# Side-chain preferences at the interface between a nanobody and a SnoaL-like protein

The surface that this nanobody covers on its target, a bacterial SnoaL-like domain-containing protein, comprises a helix rich in glutamate and arginine, a proline-containing turn, and strands that expose several hydrophobic side chains. All structures and outcomes described here are computed, so each verdict reflects a predicted interface and not a measured affinity.

The target sequence is: MEFPLSPTADVTHPVRMQLEAYNAKDIDGFMRWWADDCLYFAFPDTLLAQGAEAIRERHVERFREPDLEGRLLHRLSVGNMVIDHETVRRTFPEGVGEVDVVCIYEIENGRIAKAWFKLGEKRLLER

The starting nanobody sequence is: QVQLQESGGGLVQPGGSLRLSCAASGFNIDNYWMSWVRQAPGEGREWVSSIFSYEFGPYYADSVKGRFTIARDNVKNTLYLLMDSLKSDDTAVYYCARGNPRIPPTSWGQGTQVTVSS

A model of the two together, with the target as the first chain:
Amino acid sequence: MEFPLSPTADVTHPVRMQLEAYNAKDIDGFMRWWADDCLYFAFPDTLLAQGAEAIRERHVERFREPDLEGRLLHRLSVGNMVIDHETVRRTFPEGVGEVDVVCIYEIENGRIAKAWFKLGEKRLLER
Amino acid sequence: QVQLQESGGGLVQPGGSLRLSCAASGFNIDNYWMSWVRQAPGEGREWVSSIFSYEFGPYYADSVKGRFTIARDNVKNTLYLLMDSLKSDDTAVYYCARGNPRIPPTSWGQGTQVTVSS
């Protein structure tokens, strides 16, 4: 007997949905995919935010950036881990730029429980 | 309530050094772009330096690059500006701001006066 696929059975679902909300600058839609006690790291072990409220605070400010965009290049999953390679457009003091990022997500109970980010080089789009 | 309180300004001779502090309350500075902005007498505001957490920066205006250092202390929730090799052109009121120059700051401090006199 086959069960129908559900959002909680698809390990990539929380990651897909939070990226859609990120690009819509929808803070409430974004936060529903993060666990209450989630941990947010710079790879490999630098804790940047602990708990959903801290992650929300970071993204409320980020969502004020008019040109904010996370563009997915590649996604893969192994077990409960999802890895995205993205190019993210950000507003820097010198101008709008892009940075490649490796995003690593650990999924538990249909939500992101831990995340790690490794940033590449910034590239300015304005001169 | 979000508050920013600058301190550490004063009178200094050219070539001297100062350290400015900005104590923040009501939010965690590690989650925001934090900036120093200055305003000289009779002039508009000039961006000096910005930092975003561990992720981005520090960044500096060309006029201060190599002489000024922005730093943060997350335990004290305090932003710093270490100013070396001060020049008369650095005379200004220095403001701490939550934001960067391309995104209007949501909060400002009251400023601290730096005077470099020959």
């Amino acid at each position: 007997m086959e069960f129908p696929l559900s959002p909680t059975a698809d390990v990539t679902h929380p990651v897909r949905m939070q990226l859609e909300a990120y690009n819509a600058k929808d803070i409430d839609g974004f936060m529903r995919w993060w666990a209450d006690d989630c941990l947010y790291f710079a790879f490999p072990d630098t804790l940047l935010a602990q708990g959903a409220e801290a992650i929300r605070e970071r993204h409320v400010e980020r969502f004020r950036e008019p040109d904010l965009e996370g563009r997915l290049l590649h996604r893969l999953s192994v077990g409960n881990m999802v890895i995205d390679h993205e190019t993210v457009r950000r507003t820097f003091p010198e101008g709008v730029g892009e940075v490649d990022v490796v995003c690593i997500y650990e999924i538990e109970n249909g939500r992101i429980a831990k995340a790690w980010f490794k940033l590449g080089e910034k590239r300015l789009l304005e001169r | 309530q979000v508050q920013l309180q600058e301190s550490g300004g004063g009178l200094v001779q050219p070539g001297g050094s100062l350290r400015l502090s900005c104590a923040a309350s009501g939010f965690n500075i590690d989650n925001y772009w934090m900036s120093w902005v200055r305003q000289a007498p009779g002039e508009g505001r000039e961006w000096v330096s910005s930092i975003f957490s561990y992720e981005f920066g520090p960044y500096y205006a060309d006029s201060v690059k190599g002489r000024f250092t922005i730093a943060r202390d997350n335990v004290k929730n305090t932003l710093y500006l270490l100013m070396d090799s001060l020049k008369s052109d650095d005379t200004a009121v220095y403001y701490c701001a939550r934001g960067n120059p391309r995104i209007p700051p949501t909060s400002w401090g009251q400023g601290t006066q730096v005077t470099v006199s020959s």

Residues are numbered sequentially along each chain, without an antibody numbering scheme, and all substitutions are in the binder. Each mutant is built from and compared with the reference, which is the best design so far and initially the starting nanobody.

1. R102F replaces a CDR3 arginine that lies against target T91, P93, E94 and G95 and hydrogen-bonds to the backbone of P93 and E94. Should it be adopted, the target is predicted to be held far more weakly. The mutant cannot be placed reliably on the target, so its contacts are unknown. Phenylalanine has no side-chain donor for the carbonyls of the turn, which may explain the loss.

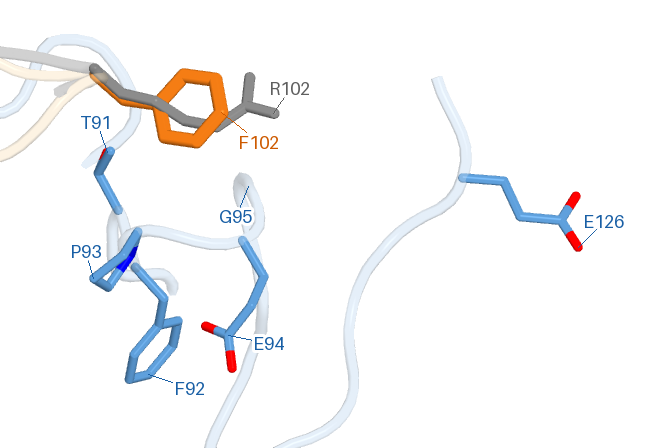
R102F is shown with target T91 to G95, with the old side chain in gray, the new one in orange and target residues in blue. Throughout, dashed lines are the polar contacts of just the one model drawn; some don't hold up in repeat predictions, and the text doesn't count them.

2. N31D alters a CDR1 asparagine that touches and hydrogen-bonds to E57 and R58 of the target helix. What it does, in the model, is reduce binding. Aspartate forms a salt bridge with R58 but gives up E57, against which binder Y32 also stops packing. Repulsion from that glutamate probably outweighs the new ion pair.

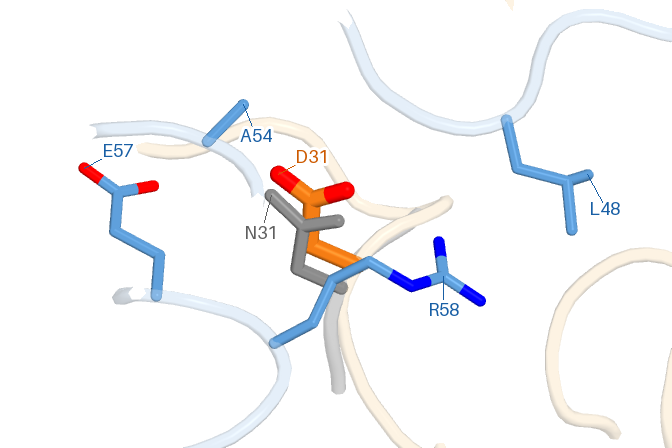
N31D is shown with target L48, A54, E57 and R58.

3. S50V and F52Y change CDR2 residues at the margin of contact, the serine grazing target P93 and the phenylalanine target R58, R62 and R90. The computed outcome is a more stable complex, and this mutant becomes the reference. V50 rests on P93, Y52 hydrogen-bonds to R62, and binder Y54 reaches target A42. Meanwhile, binder D30 and N31 lose their hydrogen bonds to R58, and binder W47 leaves P93. A nonpolar neighbor for the proline and a hydroxyl for the arginine are both plausible gains, but their effects cannot be separated.

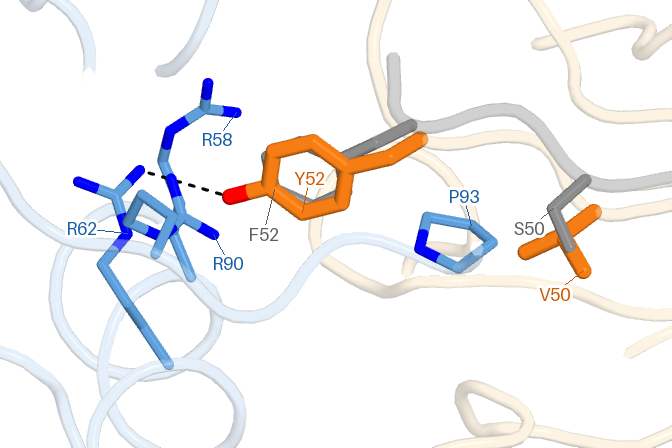
S50V and F52Y are shown with target R58, R62, R90 and P93.

4. F27L and P101A affect a CDR1 phenylalanine that only brushes target E57 and a CDR3 proline that sits against target P93. Following these substitutions, the nanobody is predicted to bind more weakly. L27 makes no lasting contact, and A101 scarcely reaches P93. Binder Y32 and I103 lose packing against target E57 and R64, respectively, although binder Y54 gains a hydrogen bond to target T46. Either substitution might loosen its loop and so disturb its neighbors.

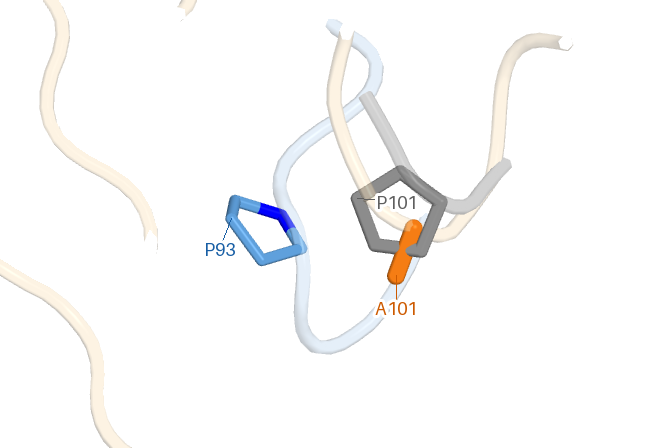
P101A is shown with target P93.

5. N31Y replaces the asparagine that now hydrogen-bonds to target E57 and lies against E57 and R58. One would expect this mutant to bind more tightly than the reference, and it is carried forward. The tyrosine extends across target A49, A54, E57 and R58, while binder E55 loses contact with target L48. Covering the alanines and the aliphatic parts of the charged side chains appears to be worth more than the former hydrogen bond.

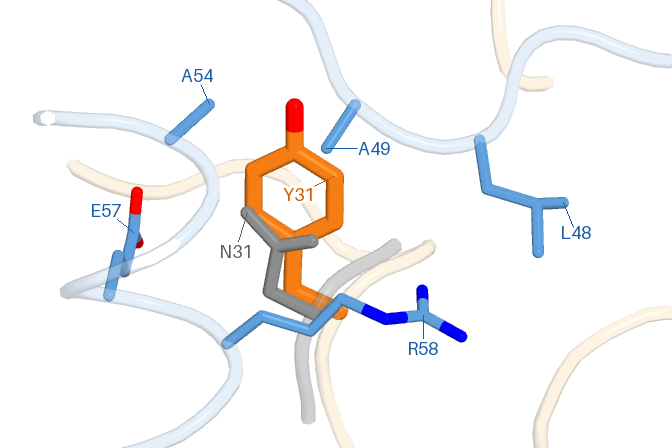
N31Y is shown with target L48, A49, A54, E57 and R58.

6. I103T changes a CDR3 isoleucine lodged among target R64, E65 and T91. Should it be adopted, the modelled hold on the target will weaken. Threonine keeps only a glancing contact with T91. It is probably too short and too polar to span the gap between the end of the helix and the strand.

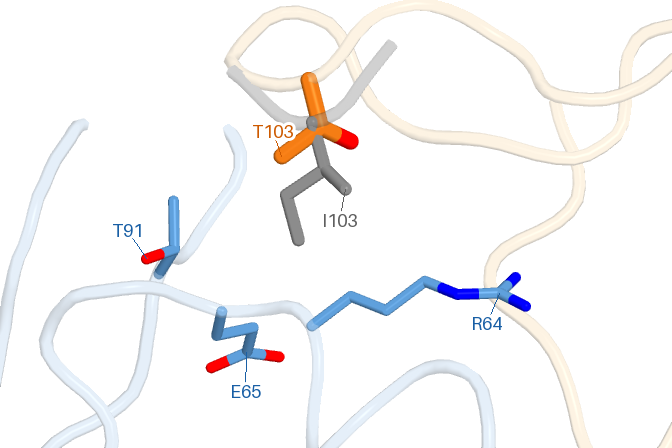
I103T is shown with target R64, E65 and T91.

7. Y31I and V50D replace the tyrosine covering target A49, A54, E57 and R58 and the valine on target P93. Their predicted effect is to reduce binding. I31 retains E57 and R58 but misses the alanines, D50 still touches P93, and binder N100 loses a hydrogen bond to the backbone of target T91. Both the reduced coverage and the cost of placing a carboxylate against proline could contribute.

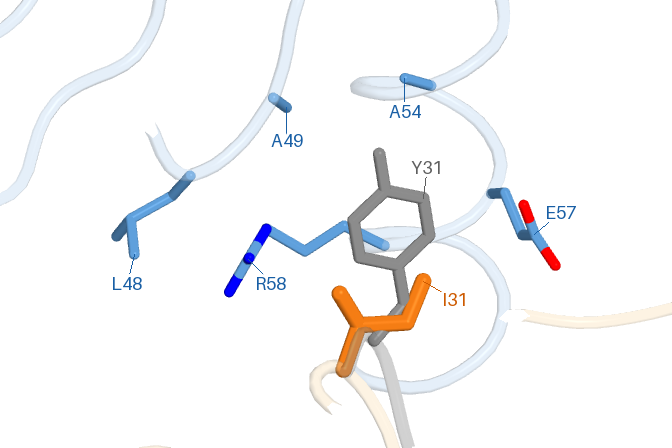
Y31I is shown with target L48, A49, A54, E57 and R58.

8. Y31G removes the side chain that spans target A49, A54, E57 and R58. The computed result is a destabilized complex. Glycine offers only a backbone hydrogen bond to R58, and binder Y32 loses both its packing and its hydrogen bond with E57. The ring at position 31 thus seems to supply contact surface while also helping to position its neighbor.

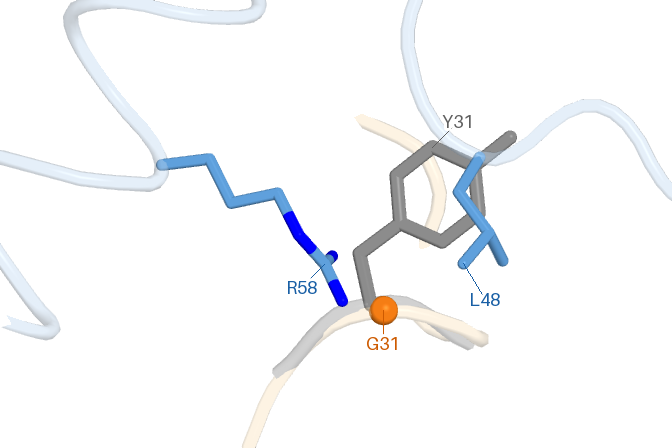
Y31G is shown with target L48 and R58, with the old binder superimposed on the new pose.

9. Y31N and R102I exchange the same tyrosine along with the arginine that touches target T91, E94 and G95 and bonds to the backbone of P93 and E94. Following this pair, predicted binding is far weaker. N31 touches and hydrogen-bonds to target R58 alone, I102 touches only T91, and binder N100 loses its bond to the T91 backbone. The size of the effect may reflect simultaneous losses at the helix and the turn.

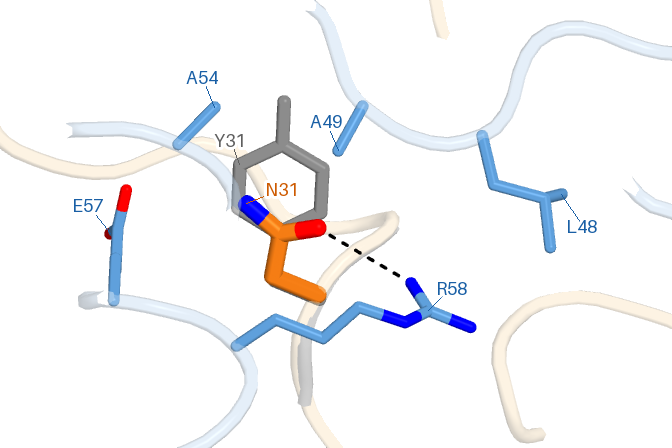
Y31N is shown with target L48, A49, A54, E57 and R58.

10. Y32V and F56Q replace a CDR1 tyrosine, which hydrogen-bonds to target E57 and lies along E57 and E61, and a CDR2 phenylalanine seated on target F92 and L119. One would expect this mutant to bind more weakly than the reference. V32 keeps only E61 and Q56 only F92. Binder S53 gains a hydrogen bond to target R58, and binder R98 a salt bridge with target E61, but these apparently do not offset what the aromatic residues provide. Neither substitution is tested alone.

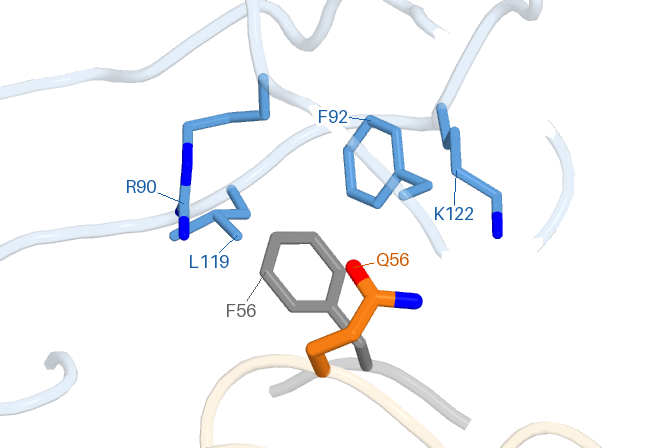
F56Q is shown with target R90, F92, L119 and K122.

11. Y31I and I103P alter the tyrosine on target A49, A54, E57 and R58 and the isoleucine on target R64, E65 and T91. Should both be adopted, the target is expected to be held less tightly. I31 touches only E57 and P103 only R64, while binder R102 loses contact with target G95. Each new residue covers less of the target, and proline may also constrain the CDR3 backbone unfavorably.

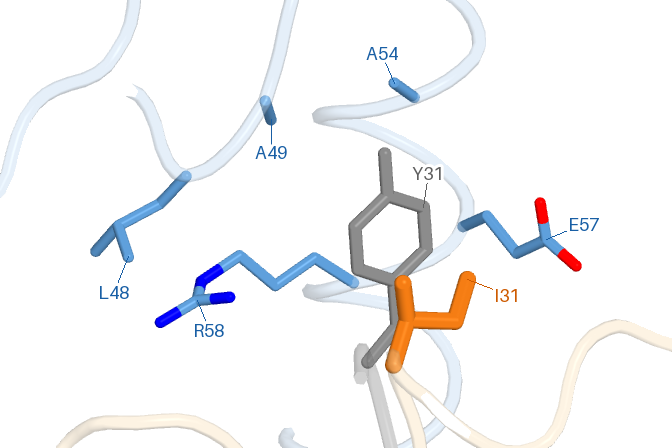
Y31I is shown beside target L48, A49, A54, E57 and R58.

12. S53Y and Y54D change adjacent CDR2 residues, a serine that skims target L48 and R58 and a tyrosine that rests on target A42, T46 and L48. What they do together is boost predicted binding, and the mutant becomes the reference. Y53 now lies against L48, whereas D54 has no persistent contact. Binder W33 gains packing and a backbone hydrogen bond with target E61, and binder F56 reaches target V99, although binder E55 loses its salt bridge with target R58. Shifting the aromatic ring by one position may let the binder settle more closely, but neither substitution can be credited individually.

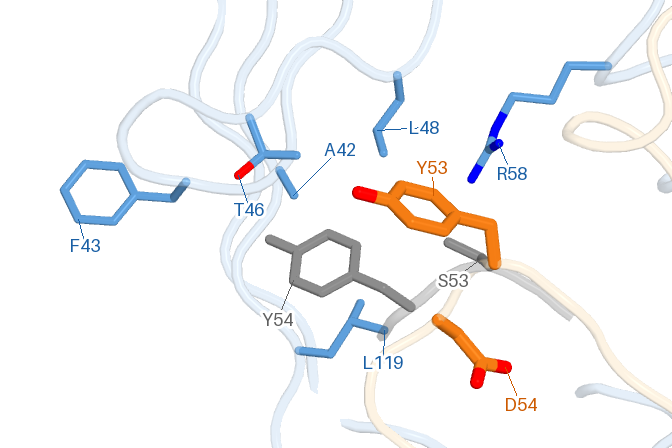
S53Y and Y54D are shown with target A42, F43, T46, L48, R58 and L119.

13. R102D and I103N replace the arginine that engages target P93, E94 and G95 and the isoleucine among target R64, E65 and T91. The predicted outcome is a greatly destabilized complex. No dependable binding arrangement emerges from which to read contacts. Aspartate cannot donate the arginine's hydrogen bonds and might be repelled by target E94, while asparagine presumably forfeits nonpolar packing.

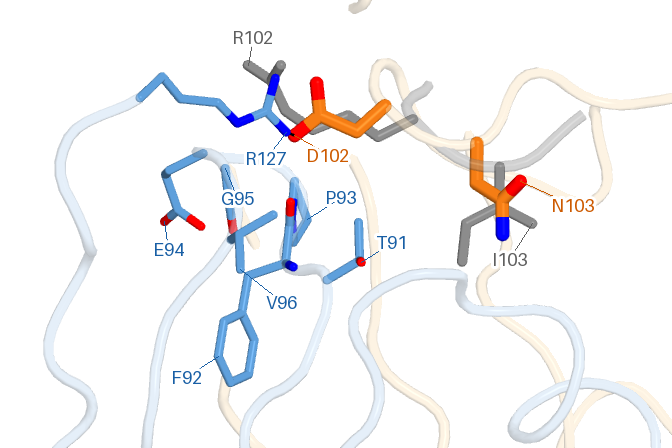
R102D and I103N are shown with target T91 to V96 and R127.

14. R102L and T106S change that arginine on the target turn and a CDR3 threonine that leans on target R64. Following these substitutions, the nanobody binds more weakly in the model. L102 touches target T91 and G95 without hydrogen-bonding to the turn, S106 hardly reaches R64, and binder W33 loses its interactions with target E61. Leucine seems to imitate the aliphatic stem of arginine but not its polar tip, although the serine may share responsibility.

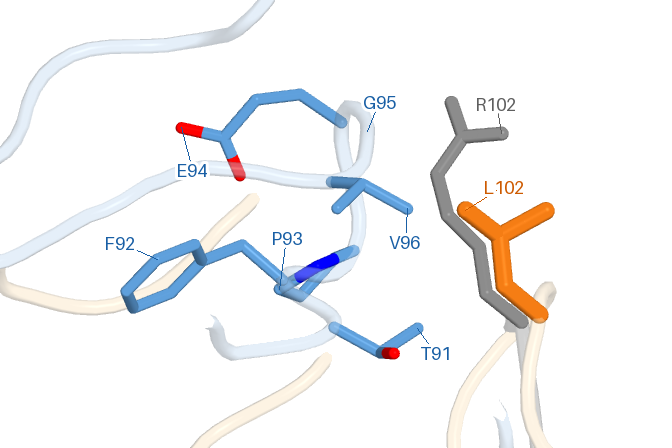
R102L is shown with target T91 to V96.

15. Y31N and R102L replace the tyrosine over target A49, A54, E57 and R58 and the arginine bonded to the backbone of target P93 and E94. One would expect weaker binding than with the reference. N31 hydrogen-bonds to E57 and R58 but leaves the alanines uncovered, and L102 again touches target T91 and G95. Binder N28 loses its backbone hydrogen bond to E57, and binder W33 its hold on target E61. The new polar contacts at the helix apparently cannot compensate for the combined losses.

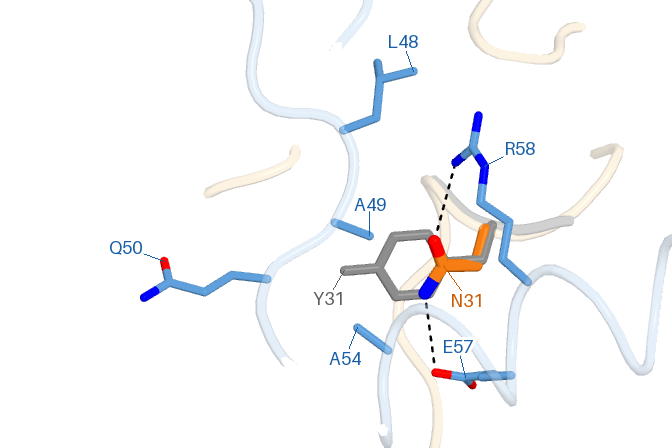
Y31N is shown with target L48, A49, Q50, A54, E57 and R58.

16. Y59E and I103H alter a CDR2 tyrosine, which lies on target P93 and E94 and hydrogen-bonds to target K122, and the isoleucine on target R64, E65 and T91. Should they be adopted, the target is predicted to be held much more weakly. E59 forms a salt bridge with K122 but sits close to the like charge of E94, and H103 exchanges R64 for target P66. Binder W47 regains P93, while binder N28 and W33 lose their interactions with target E57 and E61, respectively. Charge repulsion, lost aromatic packing and a poorer fit of histidine are all possible causes.

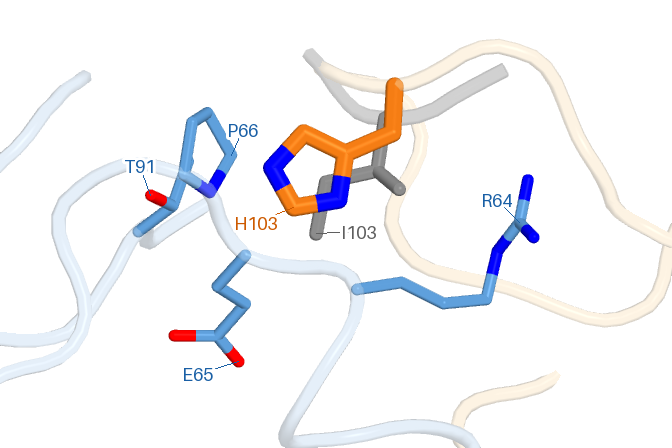
I103H is shown with target R64, E65, P66 and T91.

The best design overall is mutant 12, which carries N31Y, S50V, F52Y, S53Y and Y54D. Its interface is modelled with confidence, and it is predicted to bind far better than the starting nanobody.

Its sequence is: QVQLQESGGGLVQPGGSLRLSCAASGFNIDYYWMSWVRQAPGEGREWVSVIYYDEFGPYYADSVKGRFTIARDNVKNTLYLLMDSLKSDDTAVYYCARGNPRIPPTSWGQGTQVTVSS

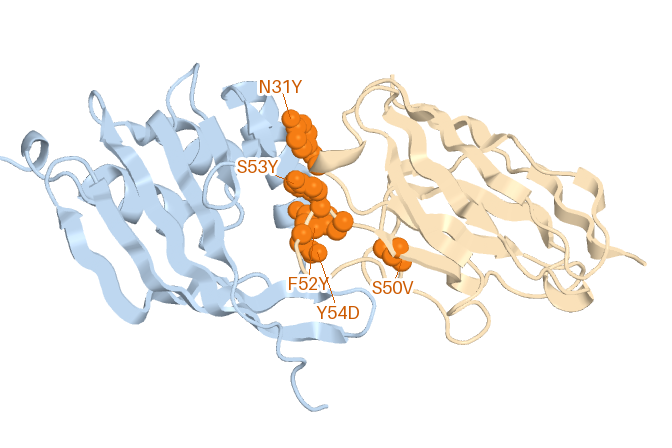
The final complex is shown with the target in pale blue, the binder in pale orange and the side chains that differ from the start as orange spheres.

The predictions favor a binder that engages the target's helix, turn and exposed strands together. The clearest evidence, from single substitutions, supports tyrosine at binder position 31 to cover target A49, A54, E57 and R58, arginine at 102 to hydrogen-bond to the backbone of target P93 and E94, and isoleucine at 103 to bridge target R64, E65 and T91. Paired substitutions suggest, less directly, that binder V50, Y59 and P101 suit target P93, that binder Y32 and Y52 supply useful hydrogen bonds to the helix, and that aromatic rings at binder positions 53 and 56 suit the hydrophobic strands. The predictions disfavor nonpolar replacements for binder R102, smaller side chains at 31 and 103, and acidic residues facing target E57 or, more tentatively, P93 and E94, even where a new salt bridge forms.